# A nanobody against a DUF721 domain-containing protein from Kosmotoga

The surface this nanobody covers on its target, a DUF721 domain-containing protein from Kosmotoga, is mostly helical and rich in leucine and phenylalanine, with a more polar edge running into a strand. Every structure and outcome described here is computed by a structural model and has not been verified by experiment.

Target sequence: MKWNHQSLDKIFESLSGSNPFFKKLKVLLLQNNWEKIVGTPNAMHTQIENFFDGKLFVSADDGVWLNELRMREKEILKRIHEELHGDFVRKIIFIPKKSK

Starting nanobody: QVQLQESGGGLVQAGGSLRLSCAASGGTFSTLFMAWFRQAPGKAREFAAGISSSGSDTDYEDSVKGRFTISRDNAKNTMYLQMNSLKPEDTAVYYCAAIELRRDSSGRIIALTYYWGKGTQVTVSS

Co-folded model of the target and the binder:
Amino acid sequence: MKWNHQSLDKIFESLSGSNPFFKKLKVLLLQNNWEKIVGTPNAMHTQIENFFDGKLFVSADDGVWLNELRMREKEILKRIHEELHGDFVRKIIFIPKKSK
Amino acid sequence: QVQLQESGGGLVQAGGSLRLSCAASGGTFSTLFMAWFRQAPGKAREFAAGISSSGSDTDYEDSVKGRFTISRDNAKNTMYLQMNSLKPEDTAVYYCAAIELRRDSSGRIIALTYYWGKGTQVTVSS
């Protein structure tokens, strides 16, 4: 049916720019492009965990990778803004990876 | 595949209340972001309320804030919409939606998959 496919995708895309719930989902999908944003070594050892209140929560295997990303935060934010075509993410919060 | 079944719609007088339910089967309910959309006659389908997989994050369209409450019971694989202080402009077909965050073996989010119910009619008379 027409609304099952095209209207769903269209509704999602139209809401992701203004609706906080769908904006969160769009930001979480940055994981698909995470290697492009942070580079291969960092992408292999880090991942996006959550997003709320303009804050992107990123975890790492250990503190070495967190420290490296912290030093590059402004660069990473710029690339995120380019990917999202907007400044939805205002800060990155770096956290240790939780137990498996 | 996730399957969604709405219930709880009906006819109610203005000022009244209804509680919609959306039962999910298949897949893993606790990983789904869930939402209610509605479509009034002659209008585009619009977001009404959404809830994250854990239930810790909720959001509402401005026109329903304070009147509608979205909730979920992960043990029963069911999402709810409590609708209070109903108005004639709330008359619509209400659709349950599920958004699956697919993850790879490392826990990375790689895709979204969308599922929709068939809808349930809510009619609010003056």

Numbering runs sequentially along each chain and follows no antibody scheme. Every mutation is in the binder, and each mutant is built on and compared with the best design so far, called the incumbent.

Mutant 1. A111L, in CDR3, is predicted to destabilize the complex and is dropped. The alanine only grazes target L29 and N32, and with leucine the model finds no reliable binding arrangement. There may be too little room for a larger side chain.

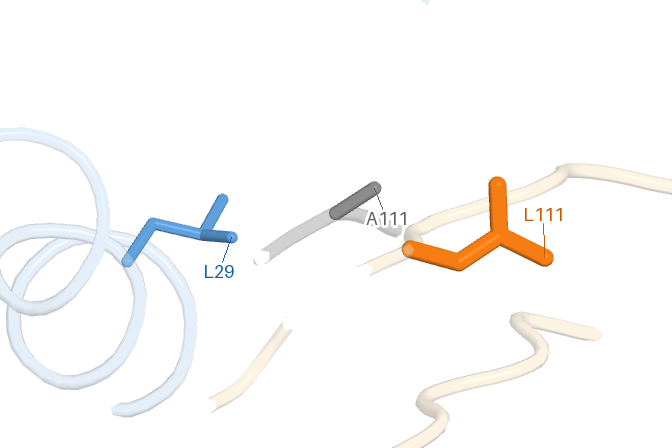
A111L near target L29, with the old side chain in gray, the new one in orange and the target in blue. In every panel, a dashed line is a polar contact in that particular model; the text follows the consensus of the predictions, so the two can differ.

Mutant 2. L101S makes a weaker predicted hit than the incumbent, which stays. This CDR3 leucine brushes target L25 and L28, whereas the serine mutant cannot be placed with confidence. Such light contact hardly explains the loss, so the leucine may also help shape the loop.

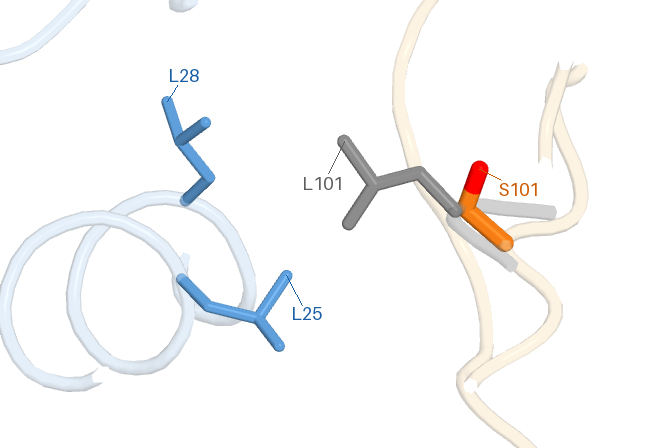
L101S beside target L25 and L28.

Mutant 3. Modelling suggests that R108W costs affinity, and it is set aside. The CDR3 arginine lies against target Q31 and Q47 and hydrogen-bonds to the backbone of target A43. Tryptophan yields no dependable pose, perhaps because a rigid ring cannot copy the reach of a flexible hydrogen-bond donor.

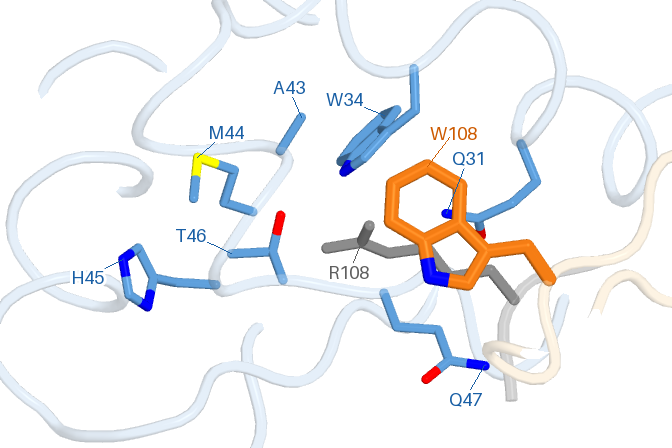
R108W with target Q31, A43, Q47 and their neighbours.

Mutant 4. I109L destabilizes the modelled complex and is not kept. The CDR3 isoleucine rests on target L28, while the leucine mutant has no convincing placement. The two side chains differ only in where they branch, so shape probably matters here as well as hydrophobicity.

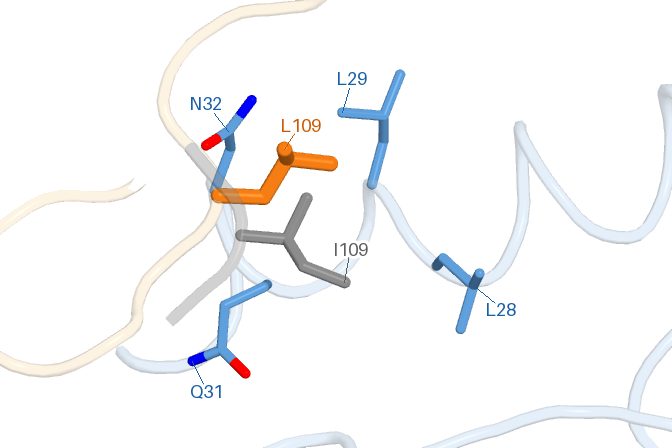
I109L, laid onto the earlier design's pose, near target L28, L29, Q31 and N32.

Mutant 5. The I110L binder is predicted to be comparable to the incumbent, which keeps its place. Both residues hydrogen-bond to target N32 through their own backbone, which plausibly explains why this CDR3 swap matters so little.

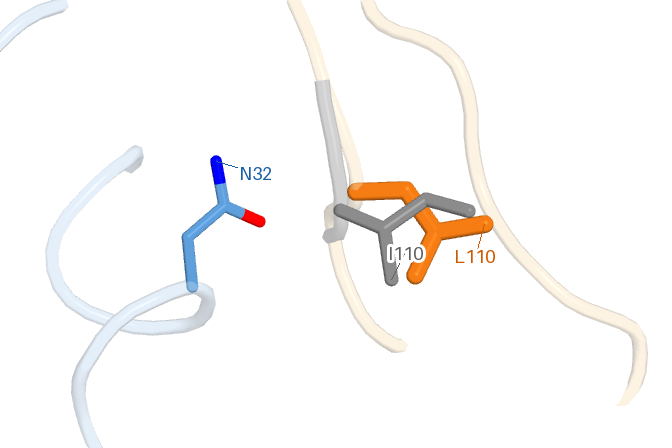
I110L beside target N32.

Mutant 6. With Y114L, the binder is expected to lose affinity, so the tyrosine stays. Its ring, in CDR3, leans on target F12, and the leucine mutant gives no trustworthy pose. In this background, the smaller side chain may not make up for that contact.

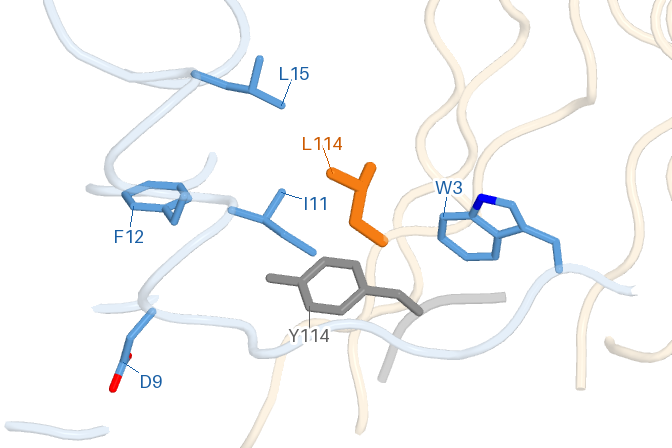
Y114L with target W3, D9, I11, F12 and L15.

Mutant 7. R108E is computed to destabilize the complex and is discarded. Arginine's contacts with target Q31, Q47 and the A43 backbone give way to an uncertain pose. Glutamate is shorter and cannot donate a hydrogen bond to a backbone carbonyl. Together with R108W, this suggests the site prefers a long, flexible donor.

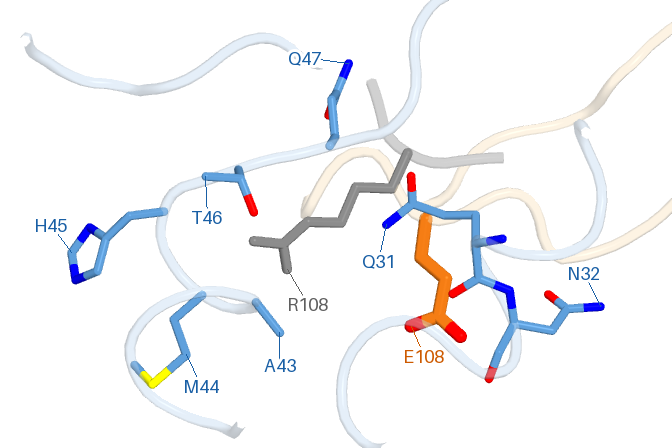
R108E with target Q31, A43, Q47 and their neighbours.

Mutant 8. L101Y gives a weaker hit in the model, and the incumbent holds. Where leucine lightly touches target L25 and L28, tyrosine leaves the pose unresolved. Since serine also fares worse, a medium-sized nonpolar side chain seems to suit this position.

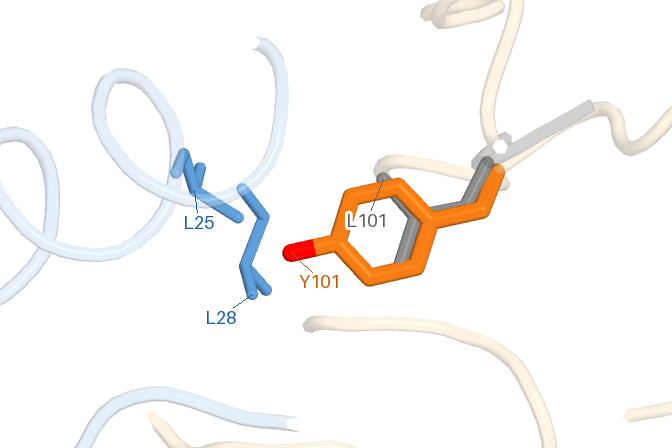
L101Y beside target L25 and L28.

Mutant 9. Modelling suggests a large gain in affinity from D59T, which becomes the incumbent. The CDR2 aspartate touches only target P20. Threonine keeps that contact, adds packing on target F21 and hydrogen-bonds to the F21 backbone. Its methyl and hydroxyl groups seem well matched to a spot offering both a ring and exposed backbone. Elsewhere, binder A35 meets target F21 and binder D57 reaches target F52, while binder Y114 leaves target F12.

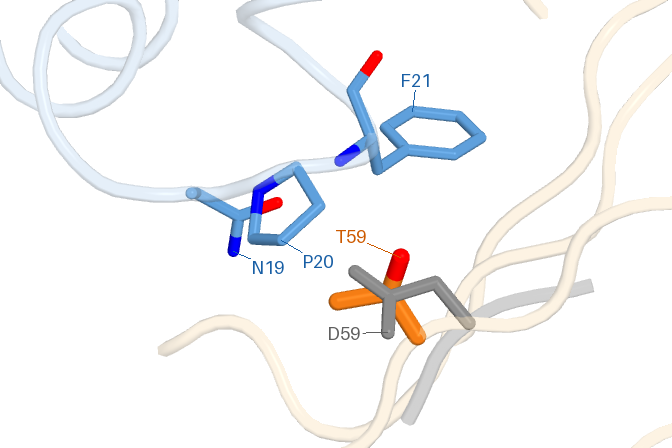
D59T with target N19, P20 and F21.

Mutant 10. T59I is predicted to destabilize the complex severely and is rejected. Isoleucine still covers target P20 and F21, but the hydrogen bond disappears, as do the contacts of binder D57 with target F52 and binder L112 with target L25. Packing alone appears insufficient, which points to a role for threonine's hydroxyl.

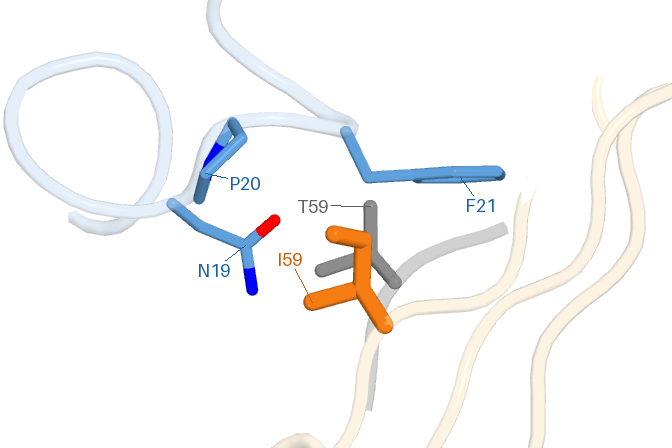
T59I with target N19, P20 and F21.

Mutant 11. The binder with F33Y, D57G and Y114I is a much weaker predicted hit and goes no further. In the incumbent, CDR1 residue F33 lies across target F21, K24 and L25. Binder D57 forms a salt bridge with target K24 and touches F52, and binder Y114 now sits on target L8 and D9. The mutant has no credible pose. An added hydroxyl, a lost charge or a lost ring could each contribute, but they cannot be separated here.

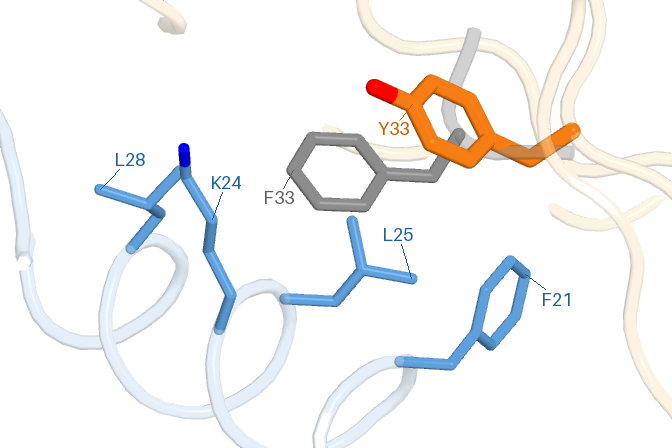
F33Y with target F21, K24, L25 and L28.

Mutant 12. Upon I99F, the modelled binder gains affinity, and the mutation is carried forward. The CDR3 isoleucine touches target F21 and L25, and phenylalanine extends this to L8 and F22, probably filling the hydrophobic patch more completely. Binder R108 adds a hydrogen bond to the target T46 backbone, and binder I109 reaches target Q31. Binder D57 loses its contact with target F52, and binder L112 with target L25.

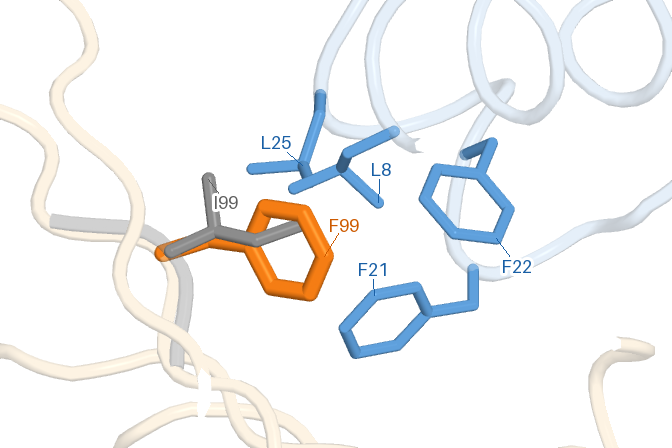
I99F among target L8, F21, F22 and L25.

Mutant 13. The reversion T59D greatly destabilizes the predicted complex, so threonine stays. Aspartate keeps target P20 and finds a hydrogen bond to target N19, but gives up both the packing on F21 and the bond to its backbone. Binder S106 also loses its backbone hydrogen bond to target Q47. It seems that one polar contact cannot simply stand in for another.

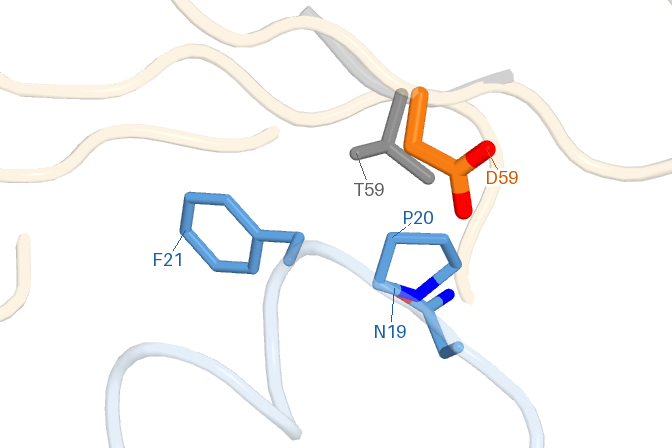
T59D with target N19, P20 and F21.

Mutant 14. T31S, A111G and Y114L together make a stronger predicted hit, and all three enter the incumbent. Position 31, in CDR1, has no lasting target contact either way. Binder G111 skims target L29 and N32, where alanine skimmed L29. Binder L114 trades tyrosine's hydrogen bond to target D9 for packing on W3, while keeping L8. Binder F33 gains target L28, whereas binder L101 leaves target L25 and binder W116 leaves target L8.

No single mutation can take the credit. Y114L alone fares worse in mutant 6, so either its companions or the changes accepted since then may make the difference.

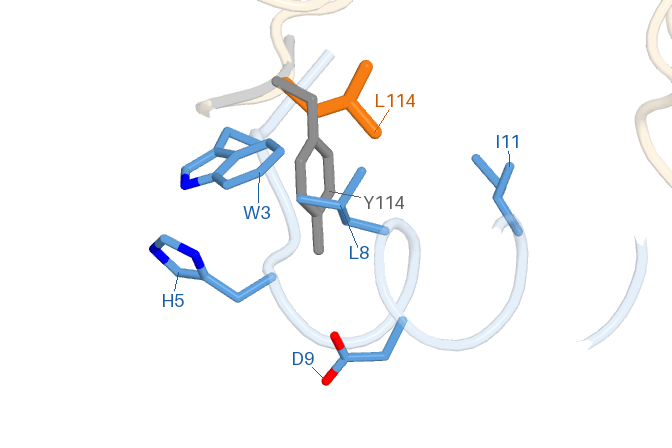
Y114L with target W3, H5, L8, D9 and I11.

Mutant 15. Modelling suggests that D57R, G107E and L114Y together cost a great deal of affinity, and none is kept. The binder shifts on the target. R57 gives up the salt bridge to target K24, touching Q31 and W34 and hydrogen-bonding to the A43 and T46 backbone instead. Binder E107 loses glycine's faint contact with target Q47, and binder Y114 lands on target F21 rather than W3 and L8. Binder T59 loses its hydrogen bond, while binder R108 and L112 leave target Q31 and F12, respectively. Charge reversal beside target K24 is a plausible cause, but is not isolated.

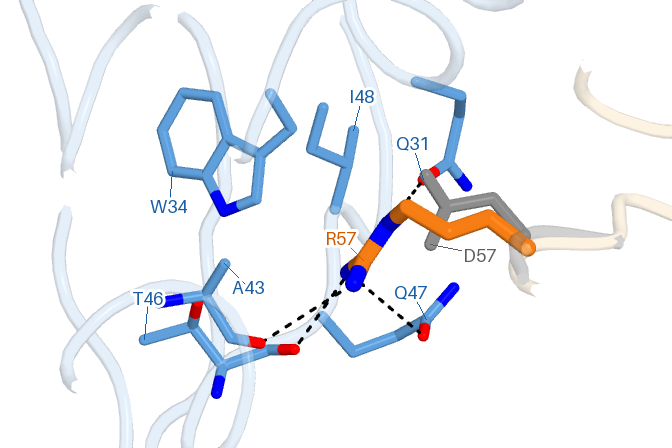
D57R, with the old binder laid onto the new pose, near target Q31, W34, A43 and T46.

Mutant 16. I51V, I110P and Y115V are predicted to destabilize the complex heavily and are dropped. Locally, little changes: position 51 still grazes target F21, position 110 still grazes target N32, and position 115 stays out of steady contact. Binder L101 gains packing on target L25, L28 and L29, but binder S106 loses its bond to target Q47, and binder R108 loses target Q31 and its bond to A43. Proline may distort CDR3, although the other mutations could contribute.

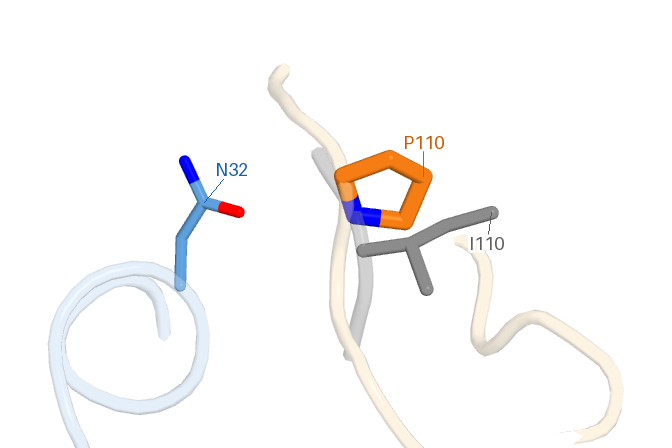
I110P beside target N32.

Mutant 17. With T59A, I109D and L112Y, the binder is a far weaker hit in the model, and the incumbent stands. No reliable pose emerges. Alanine removes the hydroxyl near target F21, aspartate puts a charge where isoleucine covers target L28 and Q31, and tyrosine enlarges a leucine nestled among target L8, F12, L25 and L29. Any of these could be responsible.

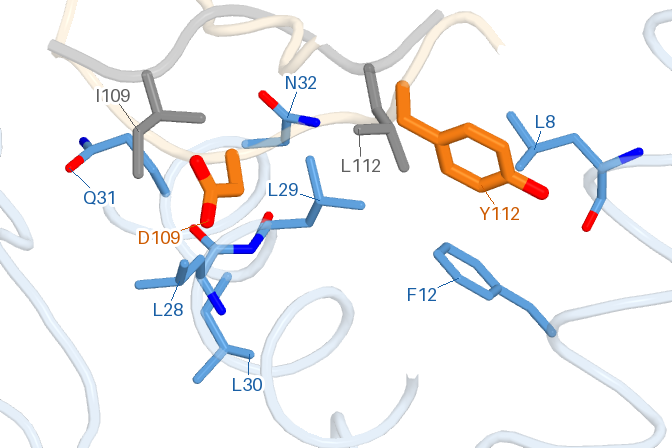
L112Y and I109D, laid onto the earlier design's pose, with target L8, F12, L28, L29 and Q31.

Mutant 18. D57V lowers the modelled affinity and is not adopted. The salt bridge with target K24 is replaced by a glancing contact with target P20. Binder R45 gains target W3, but binder F33 loses target L28, and binder F47 and T59 lose their packing on target F21. The charge pair probably helps hold the surrounding contacts in place.

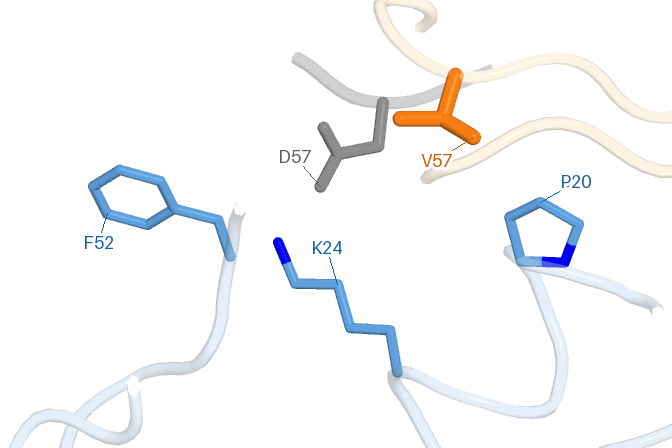
D57V with target P20, K24 and F52.

The best design is mutant 14, which carries T31S, D59T, I99F, A111G and Y114L. It is predicted to bind far better than the starting nanobody, with a confidently modelled interface.

Final nanobody: QVQLQESGGGLVQAGGSLRLSCAASGGTFSSLFMAWFRQAPGKAREFAAGISSSGSDTTYEDSVKGRFTISRDNAKNTMYLQMNSLKPEDTAVYYCAAFELRRDSSGRIIGLTLYWGKGTQVTVSS

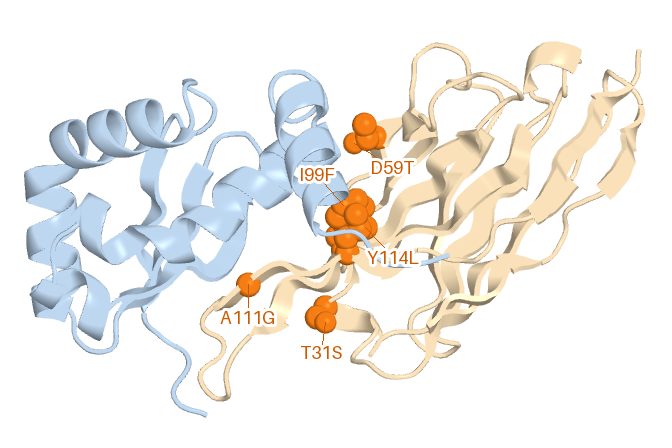
The whole final complex, with the target in pale blue, the binder in pale orange and the side chains that differ from the start as orange spheres.

On this target, the predictions favor close hydrophobic coverage of the helices, secured by a few well-placed polar contacts. Binder F33, A35, F47 and F99 gather around target F21, with phenylalanine preferred to isoleucine at 99. Binder I109 covers target L28, and binder L112 sits among target L8, F12, L25 and L29. Position 101 does best as leucine and 111 as a small residue, while the choice at 114 seems to depend on the rest of the design.

For the polar contacts, the predictions favor threonine at binder position 59, which both packs on target F21 and bonds to its backbone. They also favor aspartate at 57, paired with target K24, and arginine at 108, reaching the backbone of target A43 and T46 despite the like charge of nearby target K97.

They argue against aspartate or isoleucine at binder position 59, removing the acid at 57, replacing arginine with tryptophan or glutamate at 108, and leucine at 109 or 111. Proline at 110 also deserves caution, though it appears only in combination.